# Minibinder mutations at the interface with a Sulfolobaceae conjugal transfer protein

The target was a conjugal transfer protein from Sulfolobaceae, possibly a single domain of it.

Target sequence: MDNVYDYILALLKVAREENAEVTATKLQKIFFLLEKEEGVDLGLGFEPWLFGPYSKLLQDHINALIDLGTVDVEEEEVKDVVSGMTIGIKRKYVVTDNAKIANVKEDVIQFFKAWVTKSREEILTYVYRRYPDYTSFSVIRDKLTSSPP

Starting binder sequence: MKEAAEIYLDLLRREYKEQGDPTGLTKAAIRATEELLNGEITPDEALEIVLKALNKASEDKEFKEVMAEEFKKVFDFIKKQ

Computed backbone of the complex, before any changes:
């Protein structure tokens, strides 16, 4: 069983080298695709959620890295150009100098390079089209049908 | 309708907390769903609000088409409940 921490740090290192952002959404979707399309079994247990697949276990791993100081999280308010009001919050992960990057196979590195350089919107579009069972409609329907009155 | 909207609102709030909201779309959906649950607007009106926010959130045509379809499925399901 491969180490989830090593894969997270590898993705973040690749992102730094490619001058690409890893937002919370991109992290989740890229790791979902890693398990579905690259054949890497990390046991993350992705479930349907609002903007596609989500793994609480993956989130717990990134939170642990943040607690250790291995990963920094940067939050930015996104403001409407006209009104100046906050319309969104971007959460970005960055690997720090404290991180030791373990070896991850070259095919995974190339997979990360291909996906991390895509926009959040491109990744979400791909996931929504390819994996429609992981969307918010599926969650709502399933909760109402799997928890009968 | 109320139960489905409450489930959706819970998912929206957890997404906002856990993943952030880089475009403001999640926050707009939260507000629209809250107004729907308060009886202030209909599901069709909530969908219109969210679609306007989606149009402002992105210029990516393909993303907007996919997300609009998803929002329509959600609010149509809520409406039928």
């Amino acid at each position: 069983m491969d180490n989830v921490y090593d894969y997270i740090l590898a993705l973040l290192k690749v992102a730094r080298e490619e001058n690409a952002e890893v937002t919370a959404t991109k992290l989740q979707k890229i790791f979902f695709l890693l398990e579905k399309e690259e054949g890497v079994d990390l046991g993350l247990g992705f479930e349907p959620w609002l903007f596609g697949p989500y793994s609480k276990l993956l989130q717990d791993h990134i939170n642990a890295l943040i607690d250790l100081g291995t990963v920094d999280v940067e939050e930015e308010e996104v403001k409407d150009v006209v009104s100046g009001m906050t319309i969104g919050i971007k959460r970005k992960y960055v690997v720090t100098d404290n991180a030791k990057i373990a070896n991850v196979k070259e095919d995974v590195i190339q997979f990360f390079k291909a996906w991390v350089t895509k926009s959040r919107e491109e990744i979400l579009t791909y996931v929504y089209r390819r994996y429609p069972d992981y969307t918010s409609f599926s969650v709502i329907r399933d909760k109402l049908t799997s928890s009968p009155p | 309708m109320k139960e489905a909207a409450e489930i959706y609102l819970d998912l929206l709030r957890r997404e906002y907390k856990e993943q952030g909201d880089p475009t403001g779309l999640t926050k707009a959906a939260i507000r629209a769903t809250e107004e729907l649950l308060n009886g202030e607007i209909t599901p069709d009106e909530a969908l219109e609000i969210v679609l306007k926010a989606l149009n402002k959130a992105s210029e990516d045509k393909e993303f907007k088409e996919v997300m609009a379809e998803e929002f329509k499925k959600v609010f149509d399901f809520i409406k039928k409940q």

All structures and effects on binding described here are a prediction model's estimates, presumably sensible but not measured.

## Helix 1, the adjoining loop and helix 4

The first variant combined the binder mutations p.Leu11Val, p.Arg14Leu and p.Pro22Asp, and was predicted to leave binding about unchanged. In helix 1, Val11 lay against target Trp49 and Leu50, whereas leucine had met target Val139. Leu14 kept the contact with target Trp49 while removing a positive charge near target Lys143, and Asp22 in the loop formed a salt bridge with target Arg120. These seemingly favorable changes brought no net gain, and the starting design was retained.

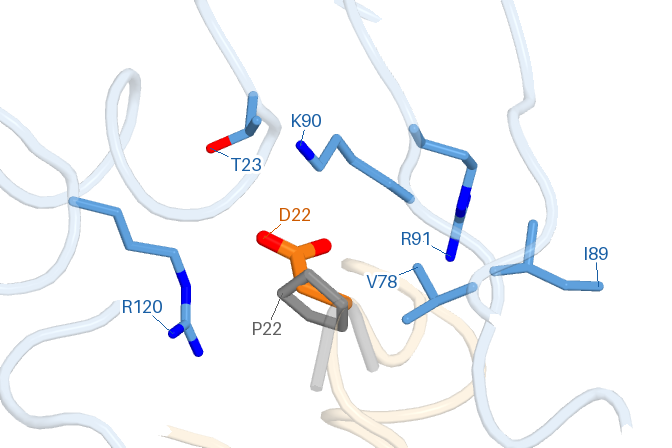
The binder mutation p.Pro22Asp is shown near target Lys90 and Arg120, with the old side chain gray, the new one orange and target residues blue. In every panel, a dashed line is a polar contact in that particular model; some don't hold up in repeat predictions, and the text doesn't count them.

On its own, p.Lys73Arg in helix 4 was expected to have little effect on affinity. Arginine rested against target Phe137 as lysine had, though its charge now lay near target Arg141. The mutation was not kept.

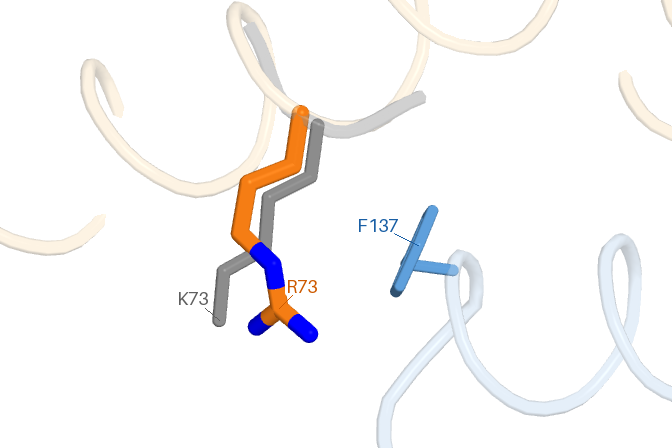
Binder p.Lys73Arg is shown beside target Phe137.

Together, p.Glu18Leu, p.Ser58Lys and p.Met67Tyr were predicted to diminish binding. Binder Leu18 added a contact with target Tyr54, but Lys58 lacked the serine's hydrogen bond to target Glu121. Tyr67 touched target Phe51 without reaching Tyr128 as the flexible methionine had. Either loss could have contributed, and the variant was dropped.

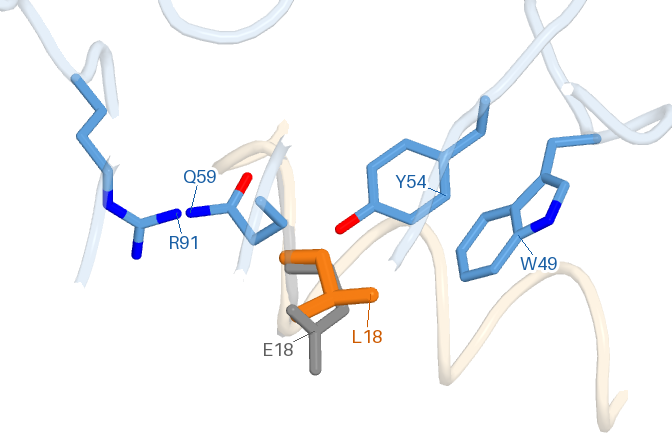
Binder p.Glu18Leu is shown with target Trp49, Tyr54, Gln59 and Arg91.

A large reduction in affinity was expected from p.Leu11Ile, p.Glu15Lys and p.Phe63Lys, which were discarded. The model could not place this binder reliably, so its contacts were unknown. Originally, binder Leu11 had met target Val139, Glu15 had met target Leu50 and Phe51, and Phe63 had met target Glu121 and Leu124. Placing lysines against these largely nonpolar surfaces may have been costly.

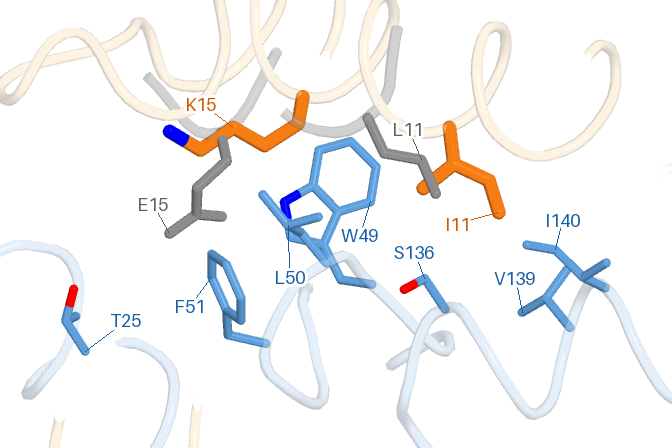
Binder p.Leu11Ile and p.Glu15Lys are shown with target Trp49, Leu50, Phe51 and Val139.

Predicted binding held roughly steady with p.Gly20Asp. The loop glycine had only grazed the target, whereas aspartate contacted target Ala24, Lys90 and Arg91 and hydrogen-bonded to Thr25. A backbone hydrogen bond with target Arg91 also shifted from binder Lys17 to Gln19. The added contacts gave no clear advantage, and glycine stayed.

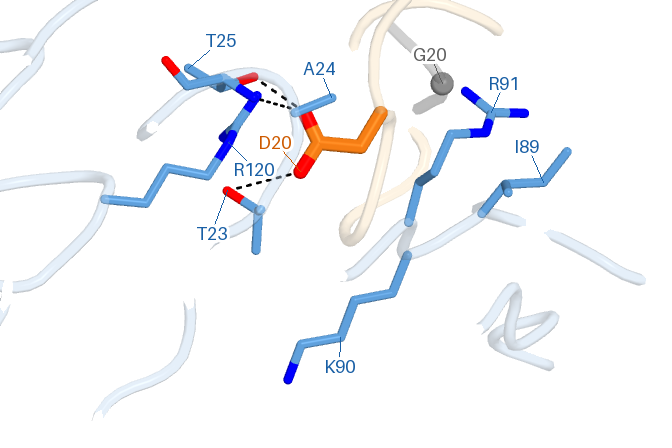
Binder p.Gly20Asp is shown among target Ala24, Thr25, Lys90 and Arg91.

The combination of p.Ser58Lys, p.Glu62Asp and p.Phe77Gly was expected to reduce affinity and was rejected. Binder Lys58 again lacked the bond to target Glu121, while Asp62 preserved the salt bridge to target Arg129 but lost contact with Thr125. Glycine at position 77 removed a ring that had lain against target Phe137, Ile140, Arg141 and Leu144, and binder Glu3 and Ile7 also lost touch with that leucine. Uncovering this patch was a plausible cause, although it was not tested separately.

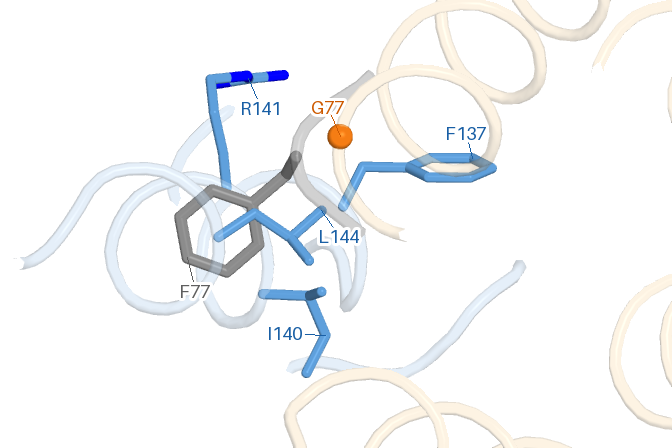
Binder p.Phe77Gly is shown with target Phe137, Ile140, Arg141 and Leu144.

## The loop and helix 2 near target Arg120 and Phe51

Introducing p.Pro22Asp, p.Thr23Asp and p.Thr26Val was predicted to boost binding. Both loop aspartates formed salt bridges with target Arg120, which proline and threonine could not do. In helix 2, Val26 settled against target Leu50 and Phe51, a nonpolar surface that the more polar threonine had scarcely reached. Asp22 had also appeared in the neutral first variant, so its salt bridge did not guarantee a gain. All three mutations were carried forward in the best design so far.

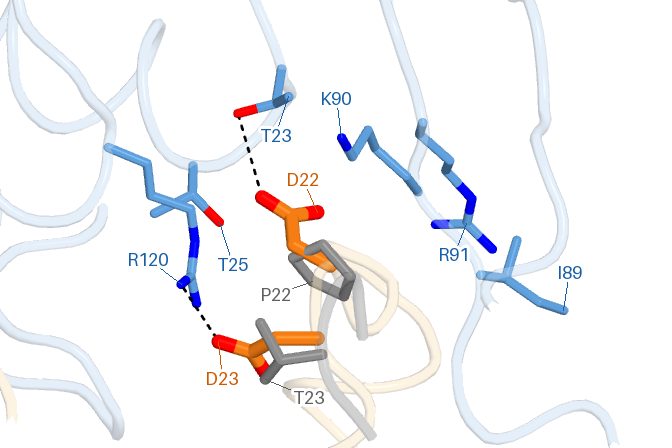
Binder p.Pro22Asp and p.Thr23Asp are shown with target Thr25, Lys90 and Arg120.

## Helix 4 and its neighbors along the target helices

Against that design, p.Glu15Leu, p.Phe63Met and p.Lys73Arg were predicted to diminish binding sharply. Binder Leu15 still touched target Trp49, Leu50 and Phe51 but could not make the glutamate's hydrogen bond to Trp49. Met63 kept contact with target Leu124 and lost Glu121, while Arg73 stayed against target Phe137. Binder Gln19 also lost its hydrogen bonds to target Thr25 and Gln59. Because p.Lys73Arg had been neutral alone, the other two mutations were likelier causes, and the variant was set aside.

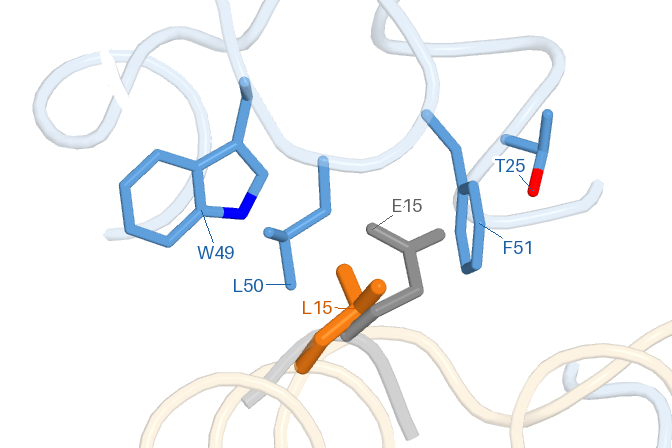
Binder p.Glu15Leu is shown with target Thr25, Trp49, Leu50 and Phe51.

The variant with p.Lys27Asn, p.Glu62Asn and p.Lys73Arg was expected to enhance affinity. The contacts did not readily explain this. Binder Asn62 gave up a salt bridge with target Arg129, Asn27 remained marginal to target Ile87, and Arg73 lay against target Phe137 near the like-charged Arg141. Elsewhere, binder Ser58 regained its hydrogen bond to target Glu121. The three mutations joined the best design so far.

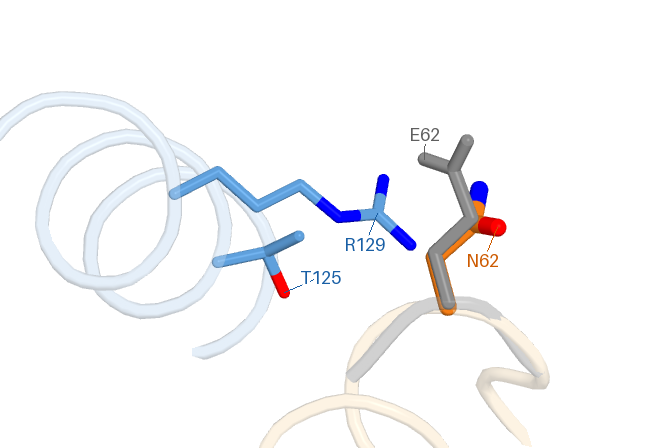
Binder p.Glu62Asn is shown beside target Thr125 and Arg129.

Next, p.Glu70Asp alone was predicted to boost binding. Like glutamate, the binder aspartate touched target Tyr128 and hydrogen-bonded to Thr135, Ser136 and the backbone of Ser136 and Phe137. It now nestled against target Ser136 instead of Thr135, and neighboring binder Phe71 reached target Phe51. Acidic side chains suit the exposed backbone NH groups at the start of a helix, and the shorter one may have allowed a closer fit here. Asp70 was kept.

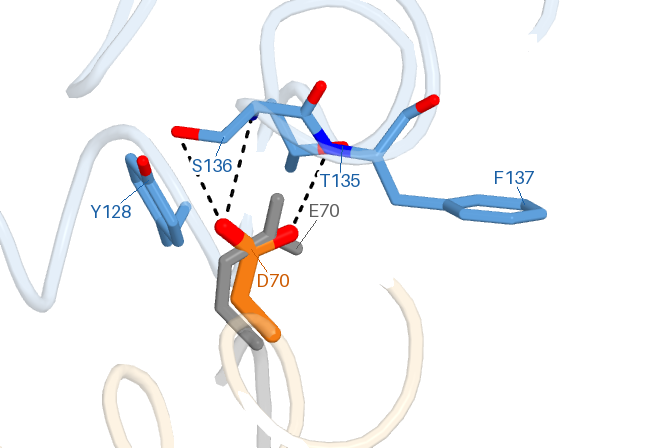
Binder p.Glu70Asp is shown with target Tyr128, Thr135, Ser136 and Phe137.

With p.Leu11Tyr, p.Gln19Asp and p.Phe63Leu, affinity was expected to fall steeply. Binder Tyr11 contacted target Val139 and Lys143 but left Trp49 and Leu50. The shorter Asp19 lost contact with target Ala24 and the hydrogen bond to Gln59. It gained a backbone bond to target Arg91, while binder Lys17 and Glu18 lost theirs. Leu63 retained the phenylalanine's partners, so the disruption appeared to center on helix 1. None of these mutations was kept.

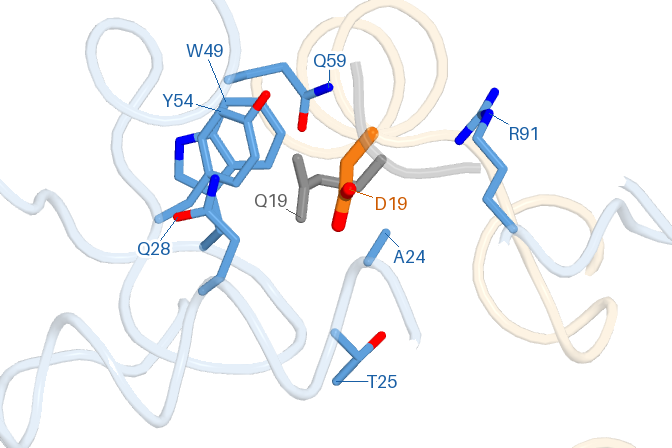
Binder p.Gln19Asp is shown with target Ala24, Tyr54, Gln59 and Arg91.

No appreciable change in binding was predicted for p.Lys80Asn. Neither side chain made lasting contact with the target from this end of helix 4, and lysine was retained.

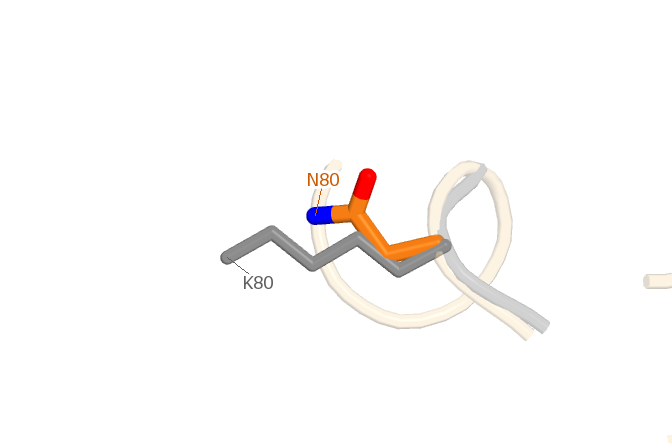
Binder p.Lys80Asn is shown with no target residue near enough to be drawn.

Affinity was expected to decline with p.Ile7Thr, p.Asp70Met and p.Arg73Leu, and the variant was rejected. Binder Thr7 lost the isoleucine's contact with target Leu144, while Leu73 still met target Phe137. Met70 touched target Phe51 and Ser136 but forfeited all the aspartate's hydrogen bonds, suggesting that nonpolar contact was a poor substitute at this site.

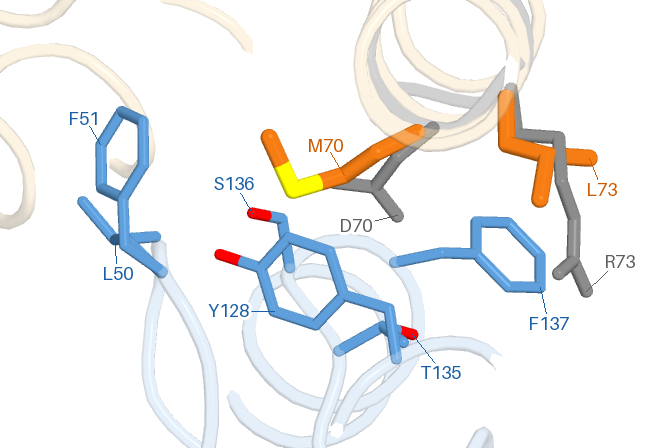
Binder p.Asp70Met and p.Arg73Leu are shown with target Phe51, Tyr128, Thr135, Ser136 and Phe137.

## Helix 1 against target Trp49, Leu50 and Phe51

The mutations p.Leu11Asp, p.Tyr16Trp and p.Lys56Asn were together predicted to diminish binding. Binder Asp11 formed a salt bridge with target Lys143 but lost contact with Trp49 and placed a charge against Leu50, possibly at a cost in lost hydration. Trp16 remained as peripheral as tyrosine, and Asn56 in helix 3 lost a faint contact with target Asp80. The best design so far stood.

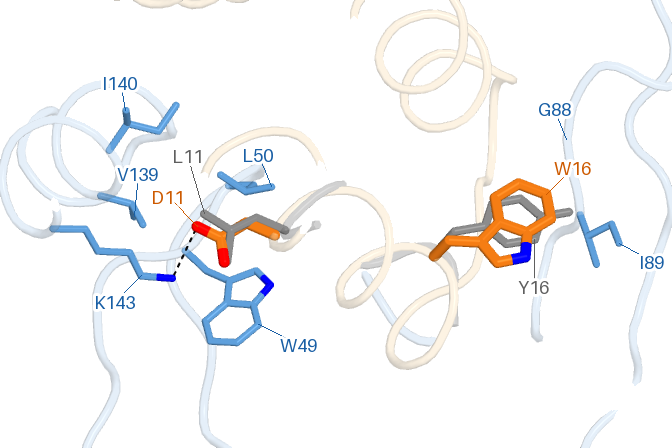
Binder p.Leu11Asp and p.Tyr16Trp are shown with target Trp49, Leu50, Ile89 and Lys143.

Reduced affinity was also expected for p.Leu12Phe, p.Glu18Ile and p.Asp21Glu, which were not adopted. Binder Phe12 met target Leu50 just as leucine had. Ile18 touched target Tyr54 but lost the hydrogen bonds to it and to Arg91. Glu21 preserved the backbone pairing with target Ile89 while losing contact with Gly88. The weakened polar anchoring may have contributed.

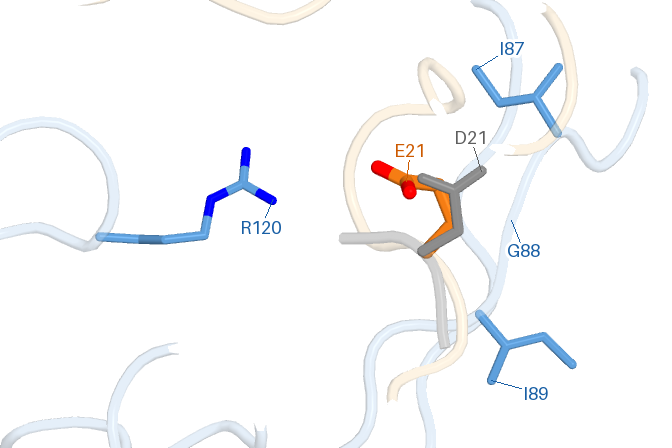
Binder p.Asp21Glu is shown with target Ile87, Gly88, Ile89 and Arg120.

Combining p.Glu6Gln, p.Leu11Gly and p.Asn55Glu was predicted to boost binding. Binder positions 6 and 55 had no persistent target contact before or after. Gly11 only brushed target Leu50, giving up the leucine's contacts with Trp49 and Lys143. Binder Ile7 gained contact with target Ile140 and Glu18 with target Trp49, although Glu15 and Gln19 lost hydrogen bonds. Helix 1 may have settled differently, but the contacts offered no clear explanation. All three mutations entered the best design so far.

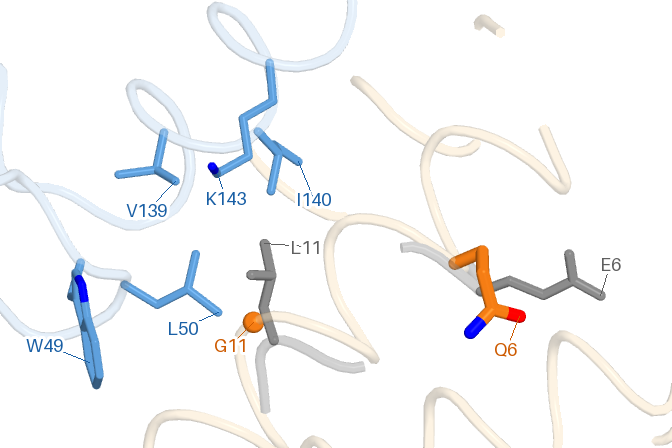
Binder p.Leu11Gly and p.Glu6Gln are shown with target Trp49, Leu50, Val139, Ile140 and Lys143.

By itself, p.Glu15Met was expected to reduce affinity. Methionine touched target Trp49, Leu50 and Phe51, whereas glutamate had met only Phe51, but the contacts just gained by binder Ile7 and Glu18 disappeared. Lysine and leucine at position 15 had also appeared in poorer variants, suggesting that glutamate suited this site better than added nonpolar contact. Glu15 was retained.

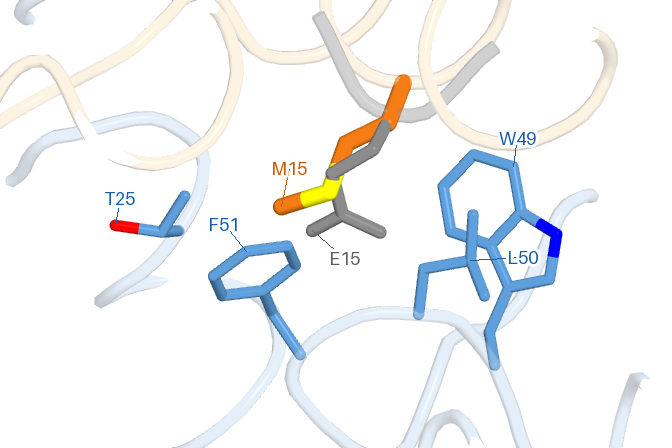
Binder p.Glu15Met is shown with target Thr25, Trp49, Leu50 and Phe51.

## The whole interface

The best design overall carried p.Glu6Gln, p.Leu11Gly, p.Pro22Asp, p.Thr23Asp, p.Thr26Val, p.Lys27Asn, p.Asn55Glu, p.Glu62Asn, p.Glu70Asp and p.Lys73Arg. Its interface was modelled with confidence, and it was predicted to bind far better than the starting design.

Final binder sequence: MKEAAQIYLDGLRREYKEQGDDDGLVNAAIRATEELLNGEITPDEALEIVLKALEKASEDKNFKEVMAEDFKRVFDFIKKQ

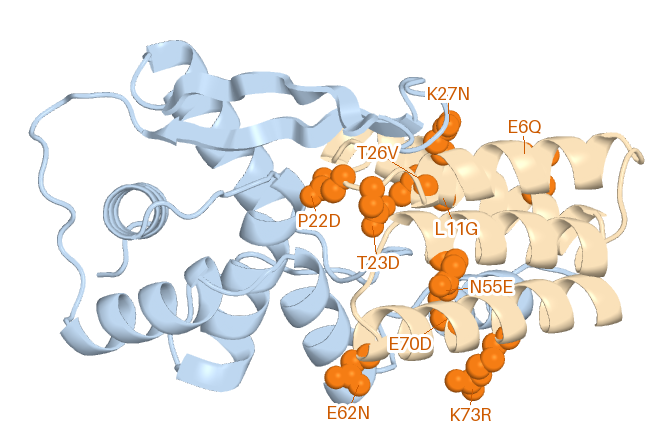
The final complex is shown with the target pale blue, the binder pale orange and the side chains that differ from the start as orange spheres.

The predictions favored acidic binder residues at specific sites. The clearest evidence supported Asp70, bonded to target Ser136 and the adjacent backbone, and Glu15 beside target Phe51. Asp22 and Asp23 paired with target Arg120, although their predicted benefit came jointly with Val26.

Nonpolar binder side chains carried much of the remaining modelled interface. Ile7, Val74 and Phe77 covered the target patch around Ile140, while Leu12, Val26, Met67 and Phe71 surrounded target Phe51, and Phe63 lay against target Leu124. Polar anchoring came from binder Glu18 at target Tyr54 and Arg91, and from the backbone of Asp21 at target Ile89. Binder position 11 needed no large side chain, and position 62 needed no salt bridge.

The predictions argued against a nonpolar residue at binder position 15. Less directly, because other mutations accompanied them, they disfavored methionine at 70, glycine at 77, lysine at 58, tyrosine or aspartate at 11, and replacement of Glu18, Gln19 or Phe63.